User: The target is a protease complex subunit PrcB family protein from Thermoactinomycetaceae.

Target sequence: MSSQRQRSFEPKFRIISLKEQKKLPLSVTEWVHERKTVRGVSEYRRNKYSYLMISLGSRPNPGYRLELVKVETGRKETAVFVEEKFPLPGRMYPQVVVYPYLLAEVRGPVQVCLIRPDQSVVPFS

Starting antibody Fv, numbered sequentially along each chain: VH: QVQLQESGPGLVAPSQSLSITCTVSGFSLSEAIINWVRQPPGKGLEWLGMITTDGETYYNSALKSRLSISKDNSKSQVFLKMNSLHTDDTARYYCARLRFSALDYWGQGTTLTVSS VL: DIVLTQSPASLSASVGETVTITCRASGNLGSSVAWYQQKQGKSPQLLVYYKNSLEDGVPSRFSGSGSGTQYSLKINSLQPEDFGSYYCQHLDNFKITFGGGTKLEIK

Predicted starting complex, target first:
Amino acid sequence: MSSQRQRSFEPKFRIISLKEQKKLPLSVTEWVHERKTVRGVSEYRRNKYSYLMISLGSRPNPGYRLELVKVETGRKETAVFVEEKFPLPGRMYPQVVVYPYLLAEVRGPVQVCLIRPDQSVVPFS
Amino acid sequence: QVQLQESGPGLVAPSQSLSITCTVSGFSLSEAIINWVRQPPGKGLEWLGMITTDGETYYNSALKSRLSISKDNSKSQVFLKMNSLHTDDTARYYCARLRFSALDYWGQGTTLTVSS
Amino acid sequence: DIVLTQSPASLSASVGETVTITCRASGNLGSSVAWYQQKQGKSPQLLVYYKNSLEDGVPSRFSGSGSGTQYSLKINSLQPEDFGSYYCQHLDNFKITFGGGTKLEIK
């Protein structure tokens, strides 16, 4: 893995892990904590890139999850496909409110698409 | 490698019942939505119904009273049953996986002929 | 329920030509149609799924477009392997609807 000490190219869309999020500037982490409670797509602009957050908002238990399914990088924009996962029927979950979200570093326009339970695809909202 | 394969009786008399099995591999049925589609000879595609990851079923409204879809996740099998067969039910029957609004993998299909 | 009307029902064209197949919905579609190719005696194969996303392995000469009630599949520079039948499809609220199909034949 001789090439892995430093990136050669800047991807148009890159998920930021929870571990990496702990190292982000305080202004960004405060923004994440504030915005993850509201369903939607939020952007925090920087000079050469933005932070993009995709949030489900408040959910009643940890059975609700947000998953990245696919990223399609095009000439004009990047399409990002996410799916909400729901609590399994008949399974018990702690009654703890969660705020499922994804955080990414993005370059250029992004369109976020939701895959619904029937597998139909719509704009995320 | 994702695969789906249908197996059925081939020839059935009118008024009898059809039972077709779709065997899948390369993915888990517990995480997939499977659809049944038929195609009469020389004609277009007709959606019959689907079974979701949770086992919920949805059917073509015109055929709902005669259709039943079920599955066995542990055997990687989906079942289509159709009662009160007519000669108009003669068709090639497909199972297919649903993802991203579309049927991305299809079986090769099995032909049912309803004839006396 | 949404009805999908494809046109033309059949089409003759020569290798190298560009053709467009249309799919009209009876009401506005919120997202997209998918497009399938079916060669004689074979299973349908997915070409285009969400809007204009090409399935892996599908040549870039295929493209999908449209919005609202009008959707199209365009095939640039037809190749011999492109002749066959084409279907549009919509999914909404756990129901799938297919268009009636378009048969593309060699002239």

Expert: All structures and effects on binding here are computed, and none has been tested by experiment.

User: What does heavy Ser101Ala + light Tyr49Phe do?

Expert: Heavy Ser101 in CDR-H3 hydrogen-bonds to the backbones of target Gln119 and Val121, and framework light Tyr49 to target Lys70 and Glu72. The variant ranks far below the starting design, which remains the reference. No reliable pose emerges, perhaps because hydrogen-bonding hydroxyls are removed.

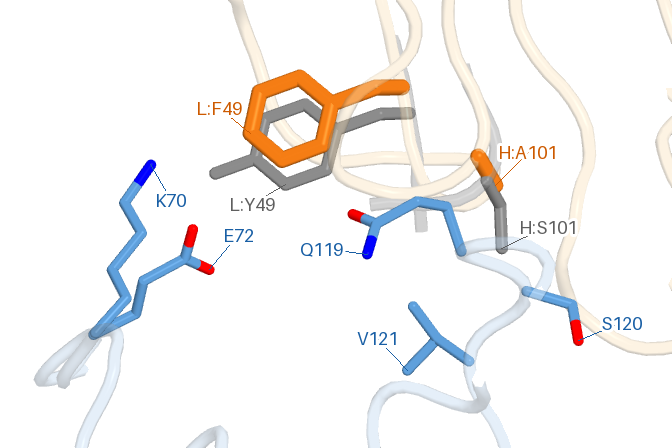
Heavy Ser101Ala + light Tyr49Phe near target Lys70, Glu72 and Gln119, with old side chains gray, new ones orange and target residues blue. Only one of the repeated predictions is pictured each time, with dashes for its possible hydrogen bonds; some don't hold up in repeat predictions, and the text doesn't count them.

User: And light Asp92Gly + Phe94Tyr, in CDR-L3?

Expert: Asp92 grazes target Arg116 and Asp118, while Phe94 rests against target Pro117 and Asp118, bonding to the latter through its backbone. The calculation strongly disfavors the pair. Tyr94 keeps those contacts and Gly92 still brushes Asp118, so the contacts leave the drop unexplained.

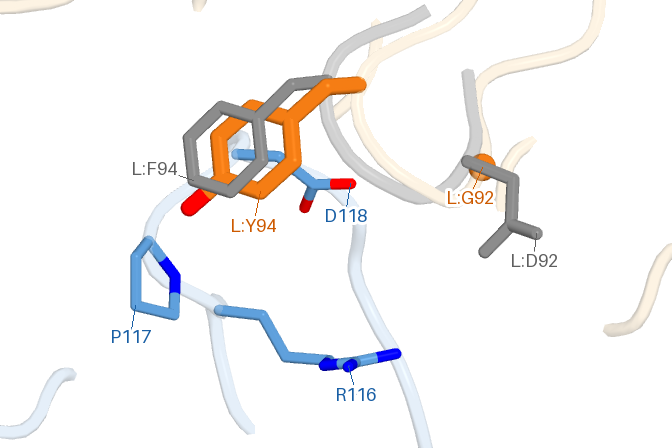
Light Asp92Gly + Phe94Tyr beside target Arg116, Pro117 and Asp118.

User: What about heavy Ser101Glu + light Tyr49Lys?

Expert: These replace the same hydrogen-bonding serine and tyrosine with charged residues. The modelled interaction gets much weaker, with no dependable pose. Glutamate may crowd the target backbone, or lysine may repel target Lys70.

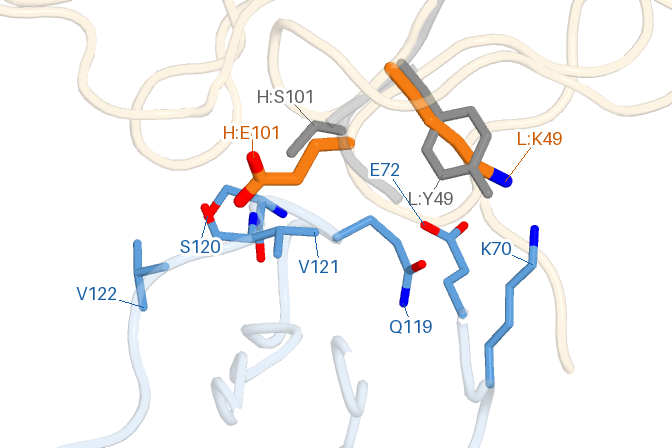
Heavy Ser101Glu + light Tyr49Lys laid onto the earlier design's pose, near target Lys70, Glu72 and Val121.

User: How does light Leu91Ala + Phe94Trp fare?

Expert: Leu91 lies against target Asp118, Gln119 and Ser120, and Phe94 against Pro117 and Asp118. The pair is predicted to destabilize the complex greatly, and the pose is uncertain. Alanine could leave a gap, or tryptophan could be too bulky.

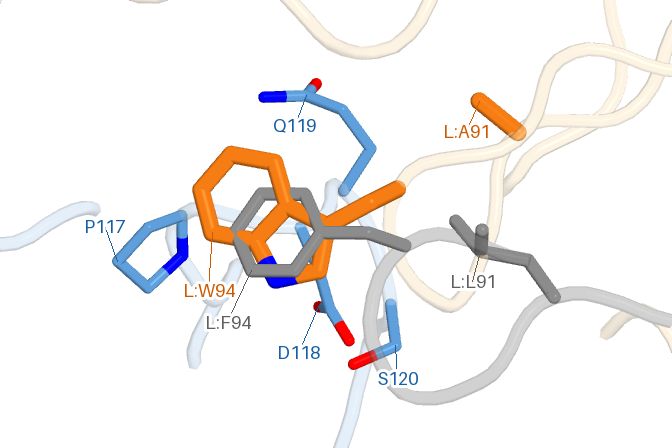
Light Leu91Ala + Phe94Trp beside target residues Pro117 to Ser120.

User: What happens with heavy Thr57Ala + light Ser31Lys?

Expert: Heavy Thr57 in CDR-H2 has no stable contact, and light Ser31 in CDR-L1 only skims target Val121. This variant ranks far lower and has no trustworthy pose. Such sparse original contacts do not explain why.

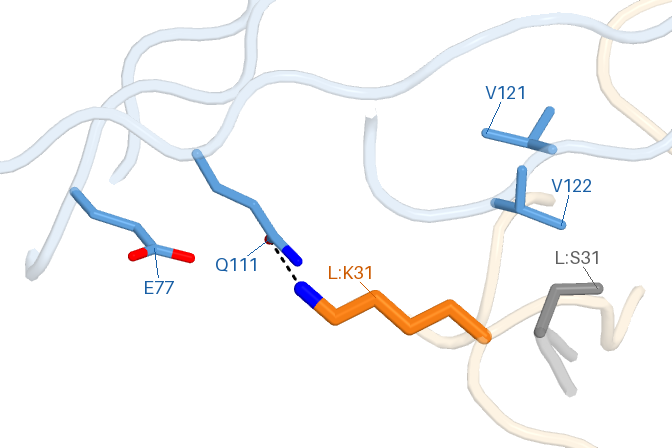
Light Ser31Lys near target Glu77, Gln111 and Val121.

User: And light Ser31Lys + Phe94Tyr?

Expert: Ser31 skims target Val121, and Phe94 covers target Pro117 and Asp118. The combination is heavily disfavored. Lys31 just reaches target Gln111, and Tyr94 preserves the old contacts. Both trials containing Lys31 rank poorly, which casts suspicion on it without isolating it.

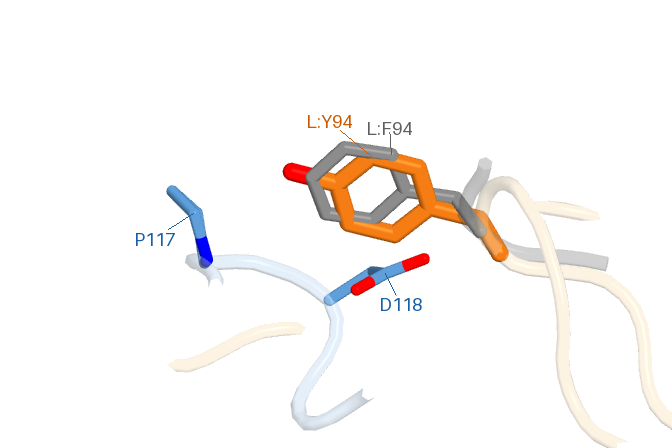
Light Phe94Tyr against target Pro117 and Asp118.

User: What does light Ser53Leu + Leu91Gln give?

Expert: Ser53 in CDR-L2 hydrogen-bonds to target Glu72, and Leu91 lies along target Asp118 to Ser120. The modelled interaction weakens sharply, leaving no credible pose. Both trials replacing Leu91 end this way, so its nonpolar bulk may matter, though each includes another swap.

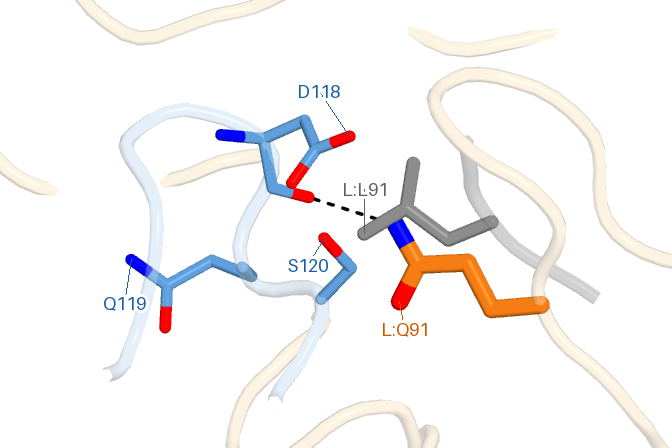
Light Leu91Gln beside target Asp118, Gln119 and Ser120.

User: How about heavy Thr53Lys + Phe100Met?

Expert: Thr53 in CDR-H2 makes no lasting contact. Phe100 in CDR-H3 sits against target Val69, Lys70 and Ile115, with a backbone hydrogen bond to Gln119. The pair ranks higher and becomes the reference.

Lys53 forms a salt bridge with target Glu83, despite the like charge of nearby Lys85. Met100 keeps the old contacts and adds target Phe81. Light Asp56 pairs with target Lys70, and light Ser32 meets Ser120 and Val121, while heavy Ser101 loses its Val121 bond. The new charge pairs or a more adaptable side chain at heavy 100 could explain the gain.

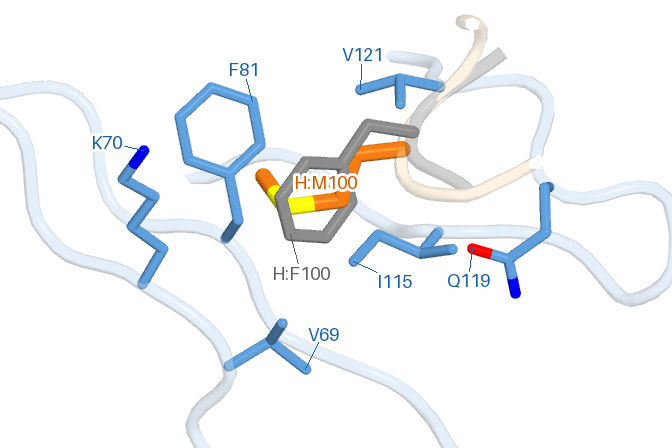
Heavy Phe100Met among target Val69, Lys70, Phe81 and Ile115.

User: What about heavy Lys53Thr + light Tyr50Asp?

Expert: Heavy Lys53 pairs with target Glu83, and light Tyr50 in CDR-L2 covers target Phe81, Cys113 and Val121. The calculation disfavors this by a wide margin and finds no convincing pose, so the reference stands. Besides removing the salt-bridging lysine, it puts a charge where a ring met a nonpolar patch, which is probably costly.

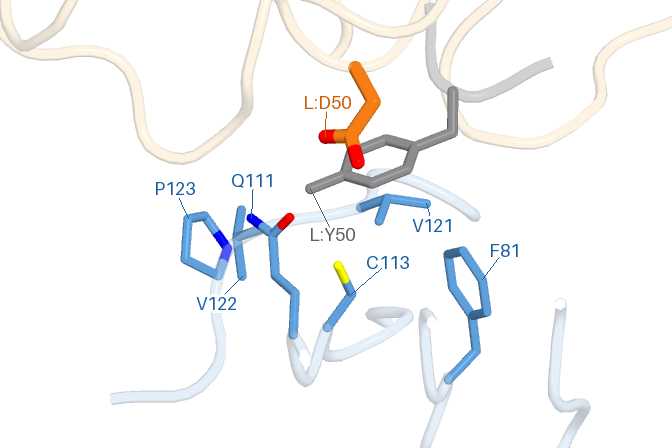
Light Tyr50Asp near target Phe81, Cys113 and Val121.

User: And light Ser53Phe alone?

Expert: Ser53 hydrogen-bonds to target Glu72. The swap is predicted to stabilize the complex and is carried forward. Phe53 gives up that bond to lie against target Glu72, Ala79 and Phe81, while light Ser32 stops packing against Ser120. Covering this largely nonpolar strand surface seems worth more than the hydrogen bond. The earlier leucine here came with Leu91Gln, so it does not argue against a hydrophobic residue.

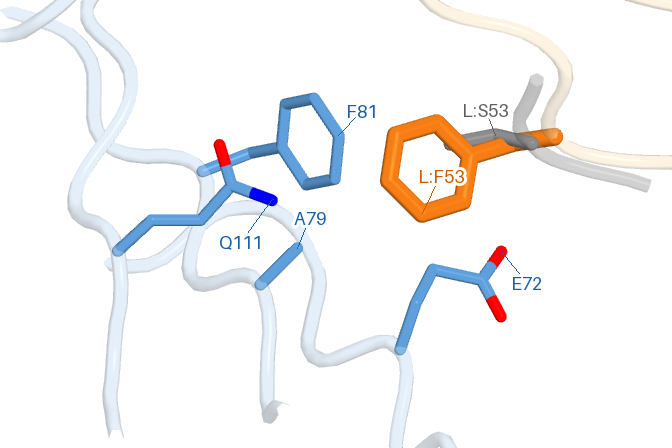
Light Ser53Phe beside target Glu72, Ala79 and Phe81.

User: What does light Ser32Asn + Phe94Tyr do?

Expert: Ser32 in CDR-L1 has no consistent contact in this reference, and Phe94 still rests on target Pro117 and Asp118. The modelled interaction gets stronger, making this the new reference.

Asn32 packs against target Ser120 and hydrogen-bonds to the Val121 backbone. Light Tyr49 adds packing with target Glu72 and Phe81, and light Glu55 forms a salt bridge with Lys70. Asparagine's longer reach is a plausible cause, since Tyr94 makes the same contacts as phenylalanine, but neither swap is isolated.

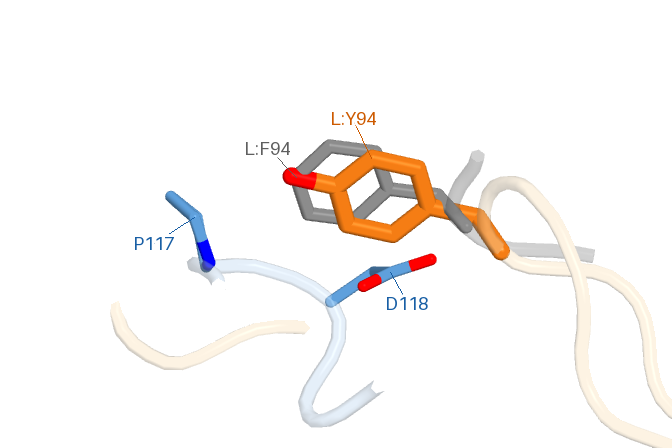
Light Phe94Tyr next to target Pro117 and Asp118.

User: How does light Tyr50Thr + Asn93Gly compare?

Expert: Tyr50 spans target Phe81, Cys113 and Val121, and the Asn93 backbone bonds to target Asp118. The variant ranks lower and is dropped. Thr50 reaches only Val121, and Gly93 loses the hydrogen bond. Packing also disappears between heavy Ile33 and target Asp118, heavy Met100 and Val69, and light Tyr49 and Glu72. Less nonpolar coverage or a looser CDR-L3 could be responsible.

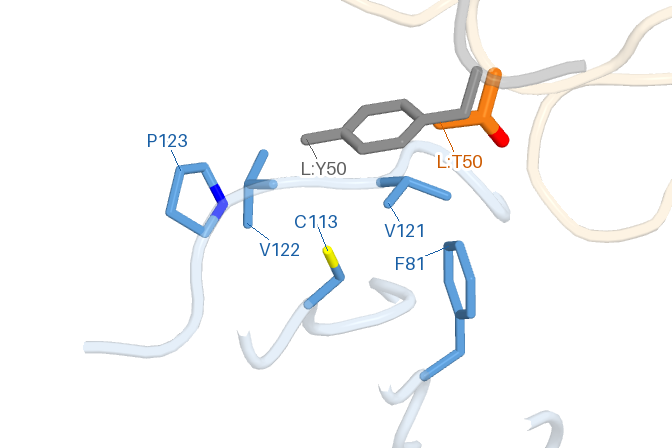
Light Tyr50Thr near target Phe81, Cys113 and Val121.

User: What about heavy Ser101Ala by itself?

Expert: Ser101 now holds only a backbone-to-backbone bond with target Gln119. The ranking is about unchanged, and the reference keeps serine. Ala101 preserves the bond, while light Tyr49 shifts some packing from target Phe81 to Lys70. The hydroxyl appears dispensable here, which points toward light Tyr49Phe in the first trial, although that had a different background.

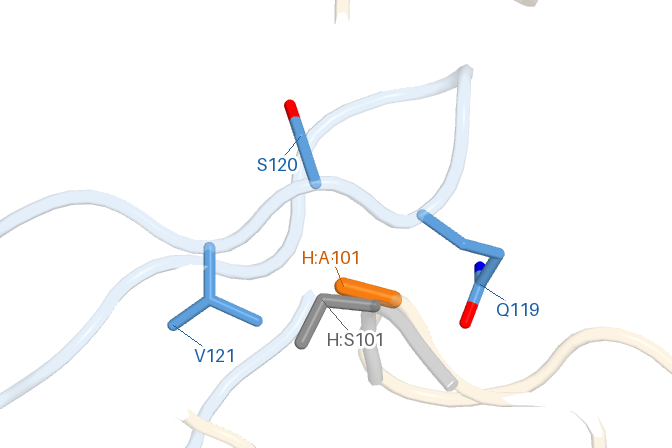
Heavy Ser101Ala beside target Gln119, Ser120 and Val121.

User: And heavy Met100Ile + light Asn52Lys?

Expert: Heavy Met100 contacts target Val69, Lys70, Phe81 and Ile115 and bonds to Gln119 through its backbone. Light Asn52 in CDR-L2 has no regular partner. The calculation favors the pair, and both swaps join the reference.

Ile100 keeps the same contacts, Lys52 gains none, and light Asp56 loses its salt bridge with target Lys70. The stiffer, branched isoleucine may fit better, but the contacts do not account for the gain.

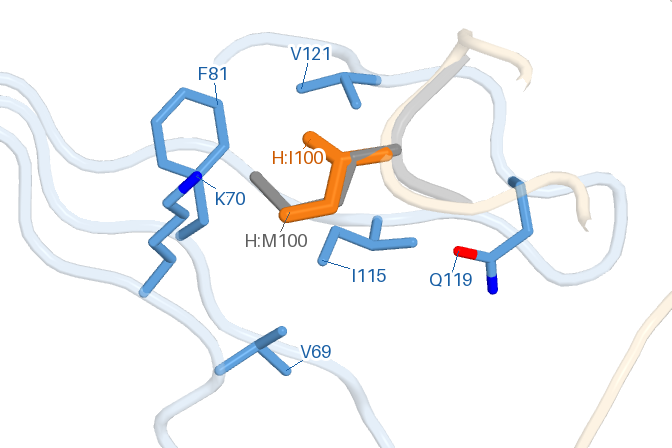
Heavy Met100Ile among target Val69, Lys70, Phe81 and Ile115.

User: What does light Glu55Asp change?

Expert: Glu55 in CDR-L2 forms a salt bridge with target Lys70. The modelled interaction stays about the same, so glutamate is retained. The shorter Asp55 hardly reaches Lys70, and light Tyr49 loses its hydrogen bond to that lysine. Light Asp56 takes over the salt bridge, which probably compensates.

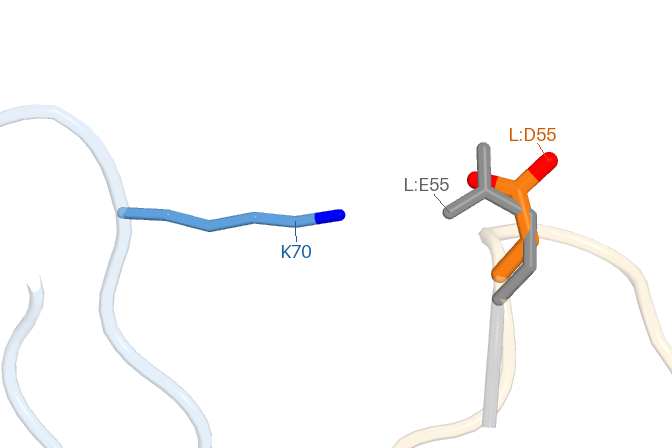
Light Glu55Asp near target Lys70.

User: Which design is best overall, and what does this target want?

Expert: The best carries heavy Thr53Lys + Phe100Ile and light Ser32Asn + Asn52Lys + Ser53Phe + Phe94Tyr. It ranks far above the start, with a confidently predicted interface.

Final sequence: VH: QVQLQESGPGLVAPSQSLSITCTVSGFSLSEAIINWVRQPPGKGLEWLGMITKDGETYYNSALKSRLSISKDNSKSQVFLKMNSLHTDDTARYYCARLRISALDYWGQGTTLTVSS VL: DIVLTQSPASLSASVGETVTITCRASGNLGSNVAWYQQKQGKSPQLLVYYKKFLEDGVPSRFSGSGSGTQYSLKINSLQPEDFGSYYCQHLDNYKITFGGGTKLEIK

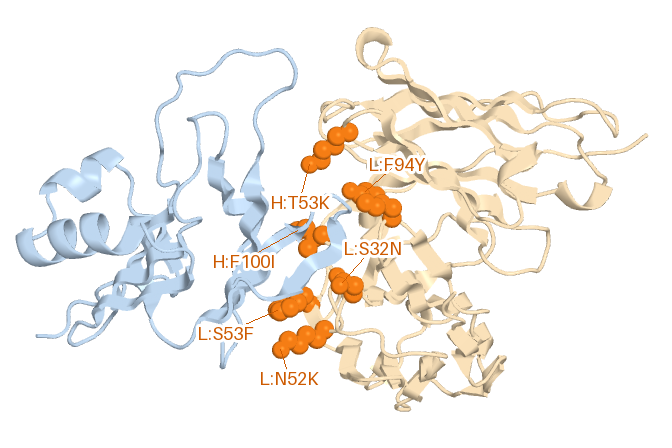
The final complex, with the target pale blue, the binder pale orange and side chains that differ from the start as orange spheres.

The predictions favor covering the target's nonpolar strand surface. That means a hydrophobic residue such as isoleucine at heavy 100 against target Val69, Phe81 and Ile115, and aromatic rings at light 50 and 53 around target Phe81. The clearest single gain is light Phe53.

Along target Pro117 to Val121, they favor backbone hydrogen bonds from heavy 100 and 101 and light 93 and 94. These are supported by light Leu91, a ring at light 94 and the amide of light Asn32. Serine or alanine serves at heavy 101.

Among polar partners, they favor light Tyr49 at target Lys70 and Glu72, an acid at light 55 or 56 for Lys70, and heavy Lys53 for target Glu83. Heavy Glu31 also pairs with target Lys85 in the final model.

Though the evidence comes from paired swaps, the predictions advise against replacing light Tyr49 or Leu91, putting small or charged residues at light 50, and introducing lysine at light 31, glutamate at heavy 101 or glycine at light 92 or 93.